A leucine on one helix of the target, the ribonuclease VapC from Gammaproteobacteria, lay beneath three side chains of a 93-residue minibinder. Every structure and binding outcome described here came from computational models of the two proteins together, and none was measured.

Target sequence: MSSAPAYLLDTNILSDLVRNPQGVMAERITDAGESTVCTSIMVAAEIRYAAEKSGSISLADRVDLLLSAIDVLPLKAPADRRCGQLRHHLTRQGTPIGPNDLLIAAHALSAELTLVTANVKEFSRVPALAVENWLRHYP

Starting binder sequence: DEDERFEKFRDFLDEIIEEMFKKGRYSKGFLLFLKFVRRMLERHSGKPISYSRVKLAFDIAAEQASREEREFYRRFFRRFFFGDDDFDDFFRR

Predicted complex (target, then binder):
């Protein structure tokens, strides 16, 4: 009895969950259903780097536990095609996106998932990508 | 039989999560991290489950837990994992 994933969580969302295990992110994930959220291997790499950079063994352990508890999706075809198309489109528009964000966006597009991120401005430039910010509670 | 003990703990978690979800008595964050522990146990099928990883998961679940939530788990974890003294320390941070 499991639901298919619907939401791909970005690095800033996972970072908030690690820091606030009973905060708004935990509440939103519970409401959506824990089996409906996943993340990208690209996001996992970013948050593991952040933990290493911090020098905190405790943070690294918490990150490792979290990534073992949620689905971490591999970056597979057709994400490569989506990434190439997206990069070309944004470059021609004069609105390039950071390289890691590009891969995350392509991953969400290819997997047909809604990207959950606090960085709505950056990702809203990606055509056809559904984006939600679960940290925003202010009218 | 450490593996058998962990399997019984997993079954116990299923019962607790179902009861808490139906009653709505505990915070959503607490329930989520218990479900994360359950998923962690599922995904490590066929591999030994380390005490330290289980303890870390419950430490996270308990960080902002009420006294009632912590007491609830103290009673039930005694039966499945540890001697009474070890289990009492599990949630005292």
């Amino acid at each position: 009895m499991s639901s298919a994933p619907a939401y791909l969580l970005d690095t800033n969302i996972l970072s908030d969950l690690v820091r606030n295990p009973q905060g708004v992110m935990a509440e939103r994930i519970t409401d959506a259903g824990e089996s409906t959220v996943c993340t990208s291997i690209m996001v996992a790499a970013e948050i593991r780097y952040a933990a290493e950079k911090s020098g905190s063994i405790s943070l690294a352990d918490r990150v490792d536990l979290l990534l073992s508890a949620i689905d971490v999706l591999p970056l597979k075809a057709p994400a490569d095609r989506r990434c190439g198309q997206l990069r070309h489109h944004l470059t021609r528009q004069g609105t390039p996106i950071g390289p890691n964000d590009l891969l995350i966006a392509a991953h969400a597009l290819s997997a047909e998932l809604t990207l959950v991120t606090a960085n709505v401005k950056e990702f809203s430039r990606v055509p056809a990508l559904a984006v939600e910010n679960w940290l925003r509670h202010y009218p | 039989d450490e593996d058998e003990r962990f399997e019984k703990f997993r079954d116990f978690l299923d019962e607790i999560i179902e009861e808490m979800f139906k009653k709505g008595r505990y915070s959503k964050g607490f329930l989520l991290f218990l479900k994360f522990v359950r998923r962690m146990l599922e995904r490590h099928s066929g591999k030994p489950i380390s005490y330290s990883r289980v303890k870390l998961a419950f430490d996270i679940a308990a960080e902002q837990a009420s006294r009632e939530e912590r007491e609830f788990y103290r009673r039930f974890f005694r039966r499945f994992f540890f001697g009474d003294d070890d289990f009492d320390d599990f949630f005292r941070r």

That leucine, target L65, belonged to a nonpolar patch with L17, I29 and L66, bordered by the acidic E34, D61 and D71. The binder faced it with its second and third helices. All edits were made in the binder, and each variant was compared with the parent sequence, the best design up to that point.

## Variant 1: K28H and R53I

K28 contacted target E27 and T30 and formed a salt bridge with D31, while R53 bonded to target D64 and S68. The edits were predicted to destabilize the complex. No reliable binding arrangement emerged, possibly because two charge pairs were removed at once.

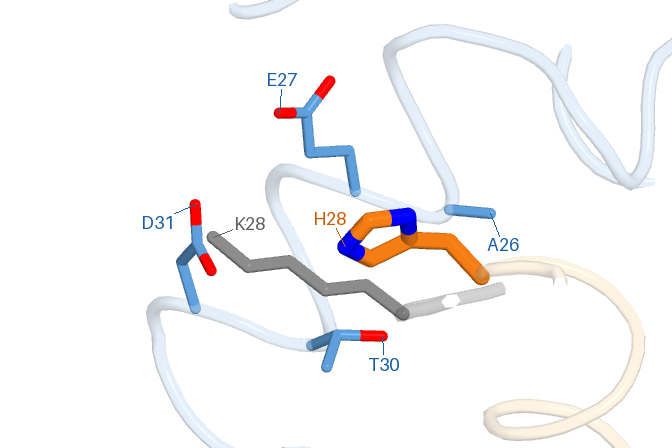
K28H beside target E27, T30 and D31, with the old side chain in gray, the new one in orange and target residues in blue. Here and below, any dashes link polar atoms that lie close in one sampled model; the text follows the consensus of the predictions, so the two can differ.

## Variant 2: F30D and R39K

F30 only grazed target Q22, whereas R39 bonded to the target's A69 backbone and paired with D71. A less stable complex was predicted, with the binder's placement uncertain. Lysine offers fewer hydrogen bonds than arginine, but the new aspartate could also have been responsible.

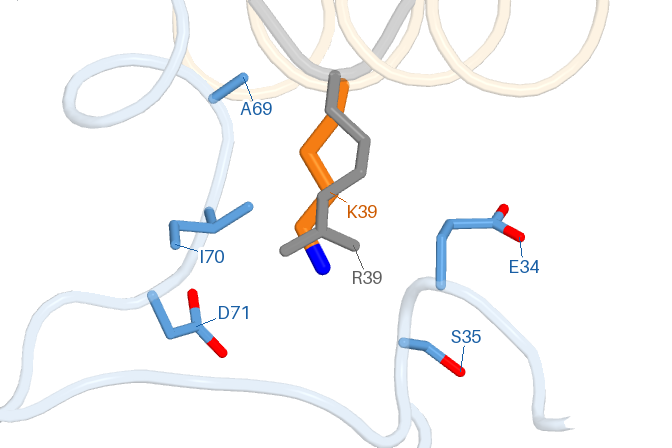
R39K near target A69, I70 and D71.

## Variant 3: K28P and L32G

K28 engaged target E27, T30 and D31, and L32 rested against target A26 and I29. Modelling indicated destabilization and gave no dependable pose. Proline and glycine may have weakened the second helix as well as removing contacts.

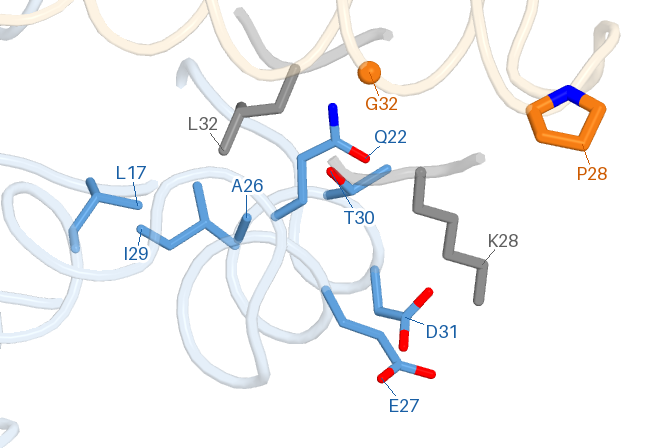
K28P and L32G laid onto the parent pose, near target A26, E27, I29 and T30.

## Variant 4: F36R and H44D

F36 sat among target L17, L66, A69 and I70, while H44 had no steady partner. This pair was predicted to destabilize the complex, and the interface was left undefined. Placing a charge among nonpolar groups was the likelier cause, although the edits were not separated.

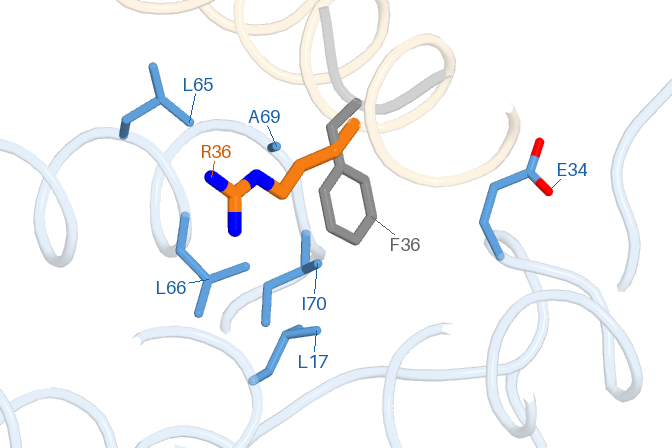
F36R laid onto the parent pose, among target L17, L66, A69 and I70.

## Variant 5: R39E

R39 linked the target's A69 backbone and D71. Reversing its charge was predicted to destabilize the complex. The binder found no well-defined position, plausibly because glutamate would repel D71 and could not donate the hydrogen bond.

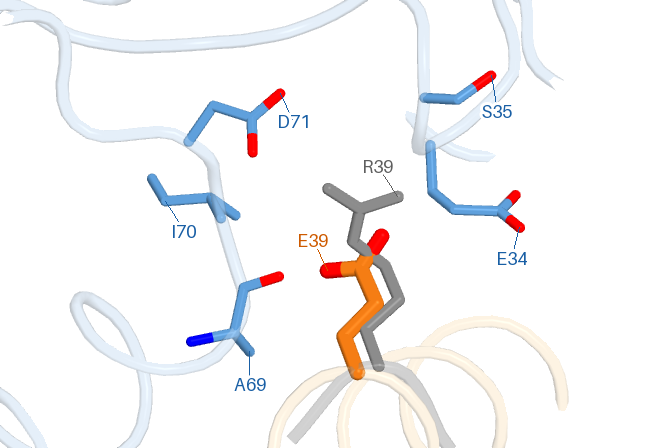
R39E laid onto the parent pose, near target A69 and D71.

## Variant 6: F33M and A57F

F33 touched target L17 and P21, and A57 touched target L65. Predicted stability was essentially unchanged, so the parent sequence was kept. M33 retained only P21, and F57 still met L65. Either both edits were tolerated or their effects offset each other.

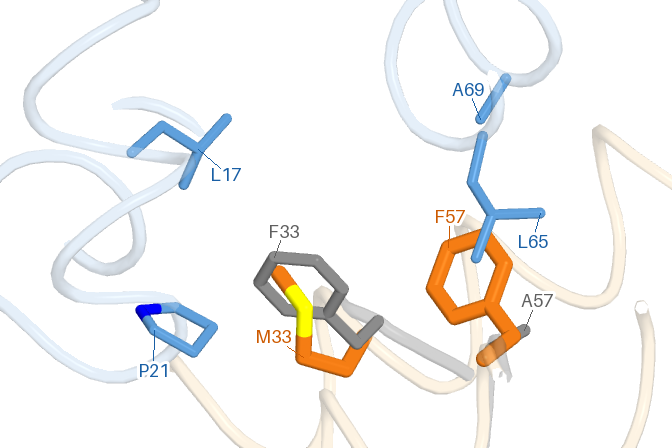
F33M and A57F with target L17, P21 and L65.

## Variant 7: F36W

F36 occupied the space between target L17, L66, A69 and I70. Tryptophan there was expected to destabilize the complex. No credible docking resulted, suggesting that the larger ring did not fit despite its aromatic character.

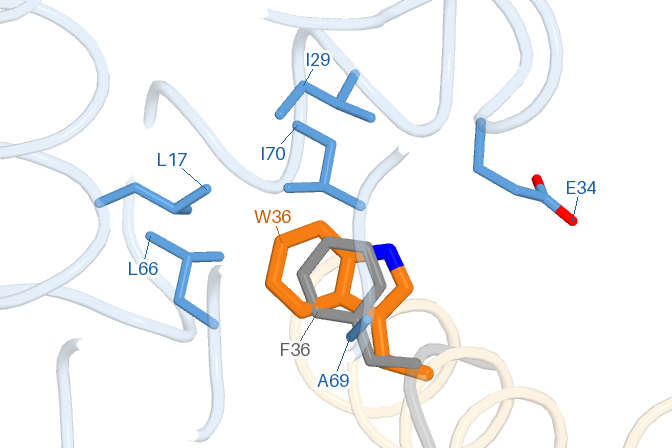
F36W among target L17, L66, A69 and I70.

## Variant 8: L32E and E63D

L32 lay against target A26 and I29, while E63 touched target P21 and paired with R62. The models predicted destabilization and could not place the binder reliably. Glutamate probably suited the nonpolar surface poorly, and the shorter aspartate may have struggled to reach R62.

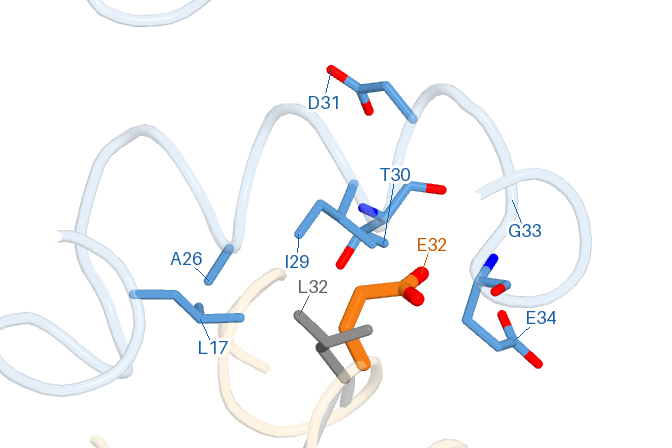
L32E laid onto the parent pose, near target L17, A26 and I29.

## Variant 9: R43K

R43 donated hydrogen bonds to the target backbone at S68 and I70 and paired with D71. The edit was predicted to stabilize the complex greatly, and this variant became the parent sequence.

K43 kept the D71 salt bridge and leaned against target A69, but lost both backbone bonds. Binder F33, F36 and V37 gained contact with target L65 as binder L56 left it, and hydrogen bonds to target Q22 and T30 disappeared. The slimmer lysine may have let the second helix settle onto the nonpolar patch, outweighing those losses.

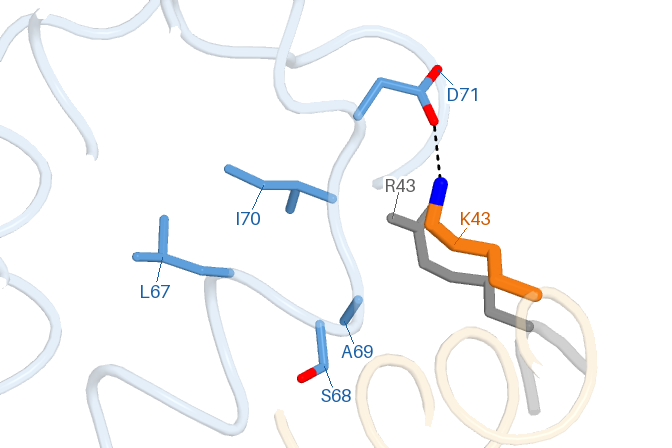
R43K beside target S68, A69, I70 and D71.

## Variant 10: L56K and I60V

In the new parent sequence, L56 touched only target D61, and I60 touched target D61, R62 and L65. Together the edits were predicted to stabilize the complex, and both were carried forward alongside R43K.

K56 added a salt bridge with D61, while V60 kept all three partners. Binder R38 gained a salt bridge with target E34, binder K28 lost its bridge to target D31, and binder F33 traded target P21 for R62. Giving D61 a positive neighbour was a plausible source of the gain, though neither edit was tried alone.

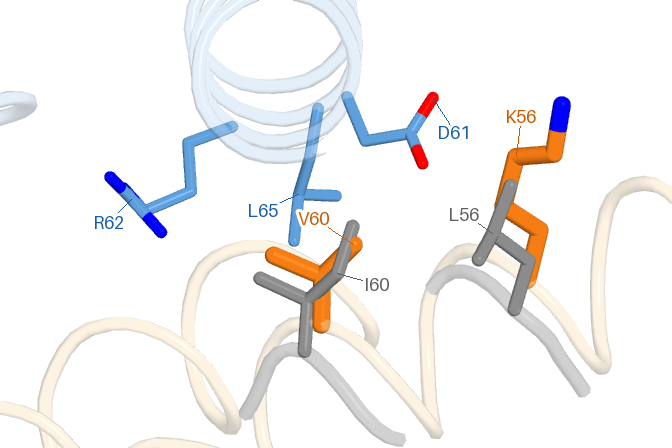
L56K and I60V facing target D61, R62 and L65.

## Variant 11: F36I and V37A

F36 now contacted target L17, L65, L66 and A69, and V37 also met L65. Strong destabilization was predicted, with no trustworthy pose. Shrinking both side chains probably left the leucine patch poorly covered.

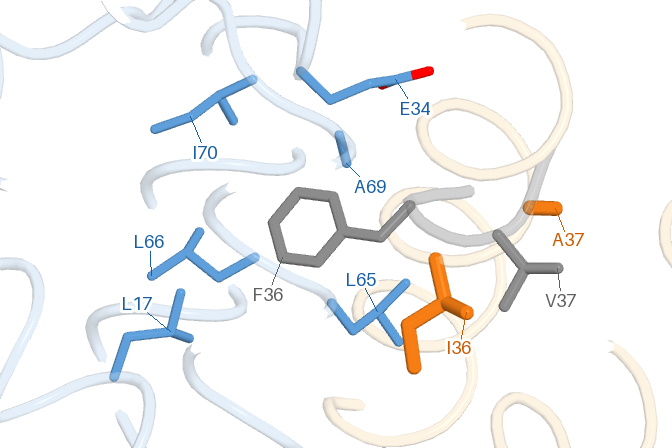
F36I and V37A laid onto the parent pose, near target L17, L65 and L66.

## Variant 12: F33Y and M40A

F33 lay against target L17, R62 and L65, and M40 against target S68. The pair was predicted to destabilize the complex greatly. Y33 kept L65 but exchanged L17 and R62 for P21. A40 still touched S68, although binder R53 lost its hydrogen bond there. The added hydroxyl may have displaced the ring, but the loss of methionine's bulk could also have mattered.

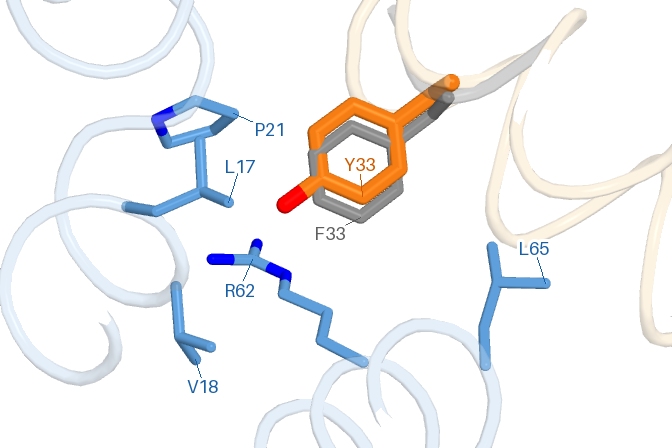
F33Y near target L17, P21, R62 and L65.

## Variant 13: V37W and R53L

V37 touched target L65, and R53 hydrogen-bonded to target S68. The computed complex was far less stable, and its geometry was unresolved. Tryptophan may have crowded L65, while leucine could not replace the hydrogen bond.

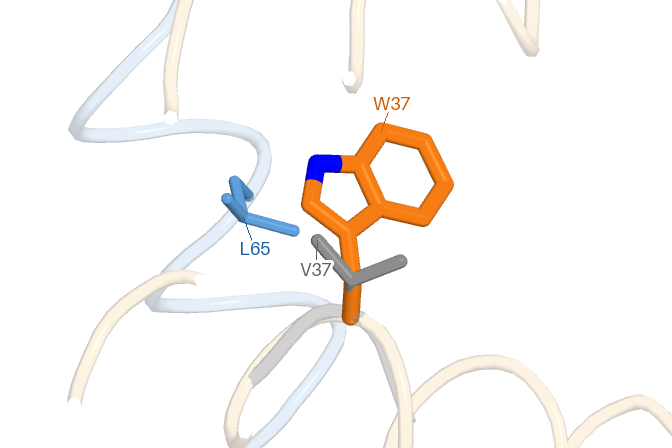
V37W next to target L65.

## Variant 14: S27T and L32G

S27 brushed target Q22, while L32 nestled against target L17, A26 and I29. These edits were predicted to destabilize the complex severely. The binder had no settled placement, and removing the leucine side chain seemed the more consequential change.

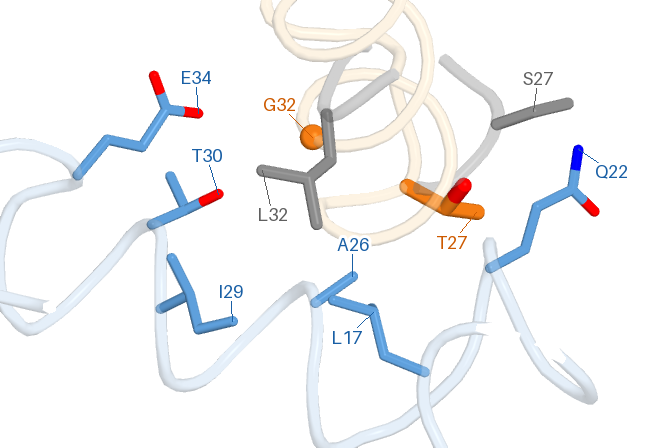
S27T and L32G near target L17, Q22, A26 and I29.

## Variant 15: F36I

F36 spanned target L17, L65, L66 and A69. Isoleucine alone was predicted to destabilize the complex. I36 reached only L65 and L66, binder F33 lost target L17, and binder M40 and R53 lost target S68. The smaller, branched side chain apparently could not span the patch. The penalty was milder than in variant 11, implying that V37A had added to it there.

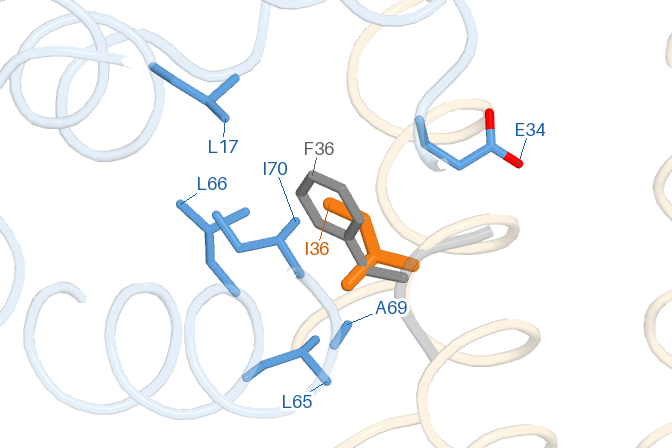
F36I among target L17, L65, L66 and A69.

## Variant 16: L32G

L32 covered target L17, A26 and I29. Glycine was predicted to destabilize the complex greatly, leaving no reliable pose. This edit was therefore enough to account for variant 14, probably through lost nonpolar contact and a more flexible helix.

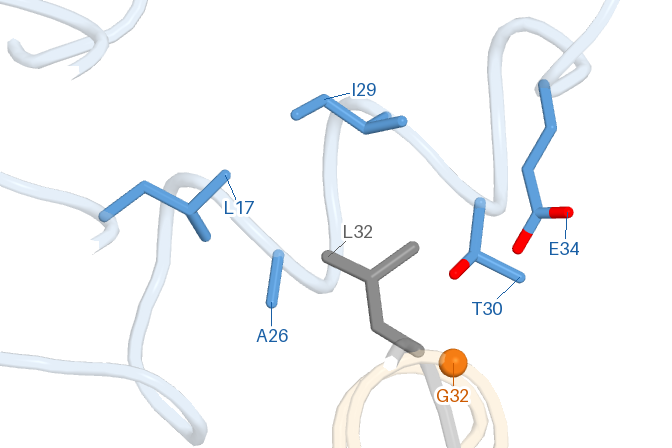
L32G facing target L17, A26 and I29.

## Variant 17: G29N and A57L

G29 formed a backbone hydrogen bond with target Q22, and A57 made only marginal contact with target L65. The models indicated a large loss of stability. N29 touched target A26 instead, L57 pressed against L65, and the binder shifted, breaking the salt bridge from its K43 to target D71. Added bulk may have forced the move. Position 57 had accepted phenylalanine in variant 6, which pointed tentatively to G29N, although the parent sequence had since changed.

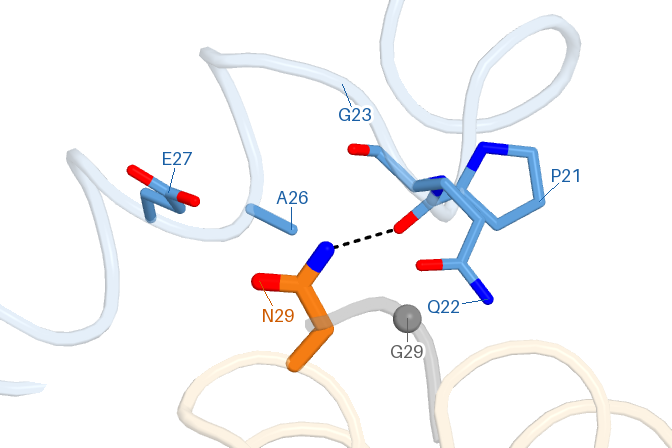
G29N near target Q22 and A26.

## Variant 18: K35A

K35 lay against target E34 and formed a salt bridge with it. Alanine was predicted to destabilize the complex sharply, and no convincing pose remained. The charge pair at the rim likely helped hold the helix in place.

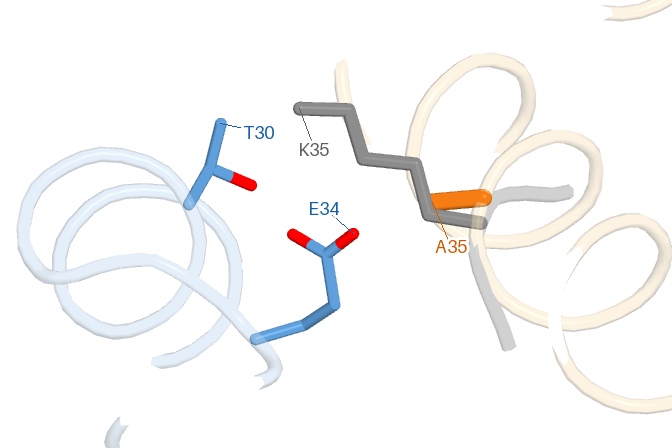
K35A laid onto the parent pose, near target T30 and E34.

## The resulting design

Variant 10, carrying R43K, L56K and I60V, was the best overall. It was predicted to form a far more stable complex than the starting binder, with a confidently modelled interface.

Final binder sequence: DEDERFEKFRDFLDEIIEEMFKKGRYSKGFLLFLKFVRRMLEKHSGKPISYSRVKKAFDVAAEQASREEREFYRRFFRRFFFGDDDFDDFFRR

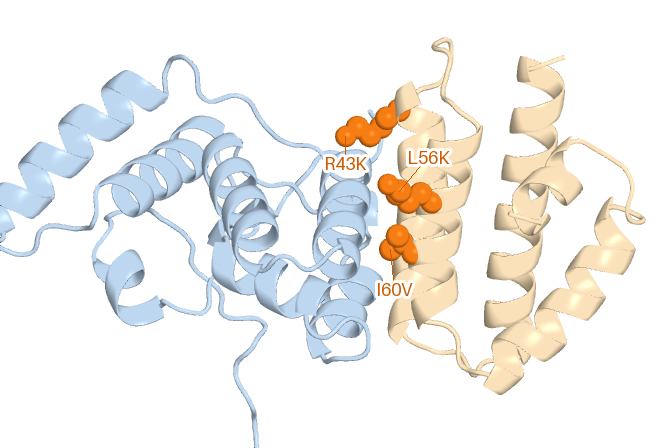
The final complex, with the target in pale blue, the binder in pale orange and side chains that differ from the start as orange spheres.

## What the predictions favored

The predictions favored close nonpolar coverage of target L17, A26, I29, L65 and L66, supplied by binder L32, F33, F36, V37 and V60. Fit mattered as well as chemistry: phenylalanine at 36 outperformed both tryptophan and isoleucine, and position 32 needed more than glycine.

Around this core, they favored positive binder side chains facing target acids, with K35 at E34, R39 and K43 at D71, and K56 at D61. Lysine was strongly preferred to arginine at 43. Binder G29 and R53 added hydrogen bonds to target Q22 and S68, although their value was never isolated.

The models argued against reversing the charge at 39 or removing it at 35. Less certainly, since these edits came in pairs, they also argued against charges in the nonpolar core, tyrosine at 33, much smaller or larger residues at 37, and added bulk at 29.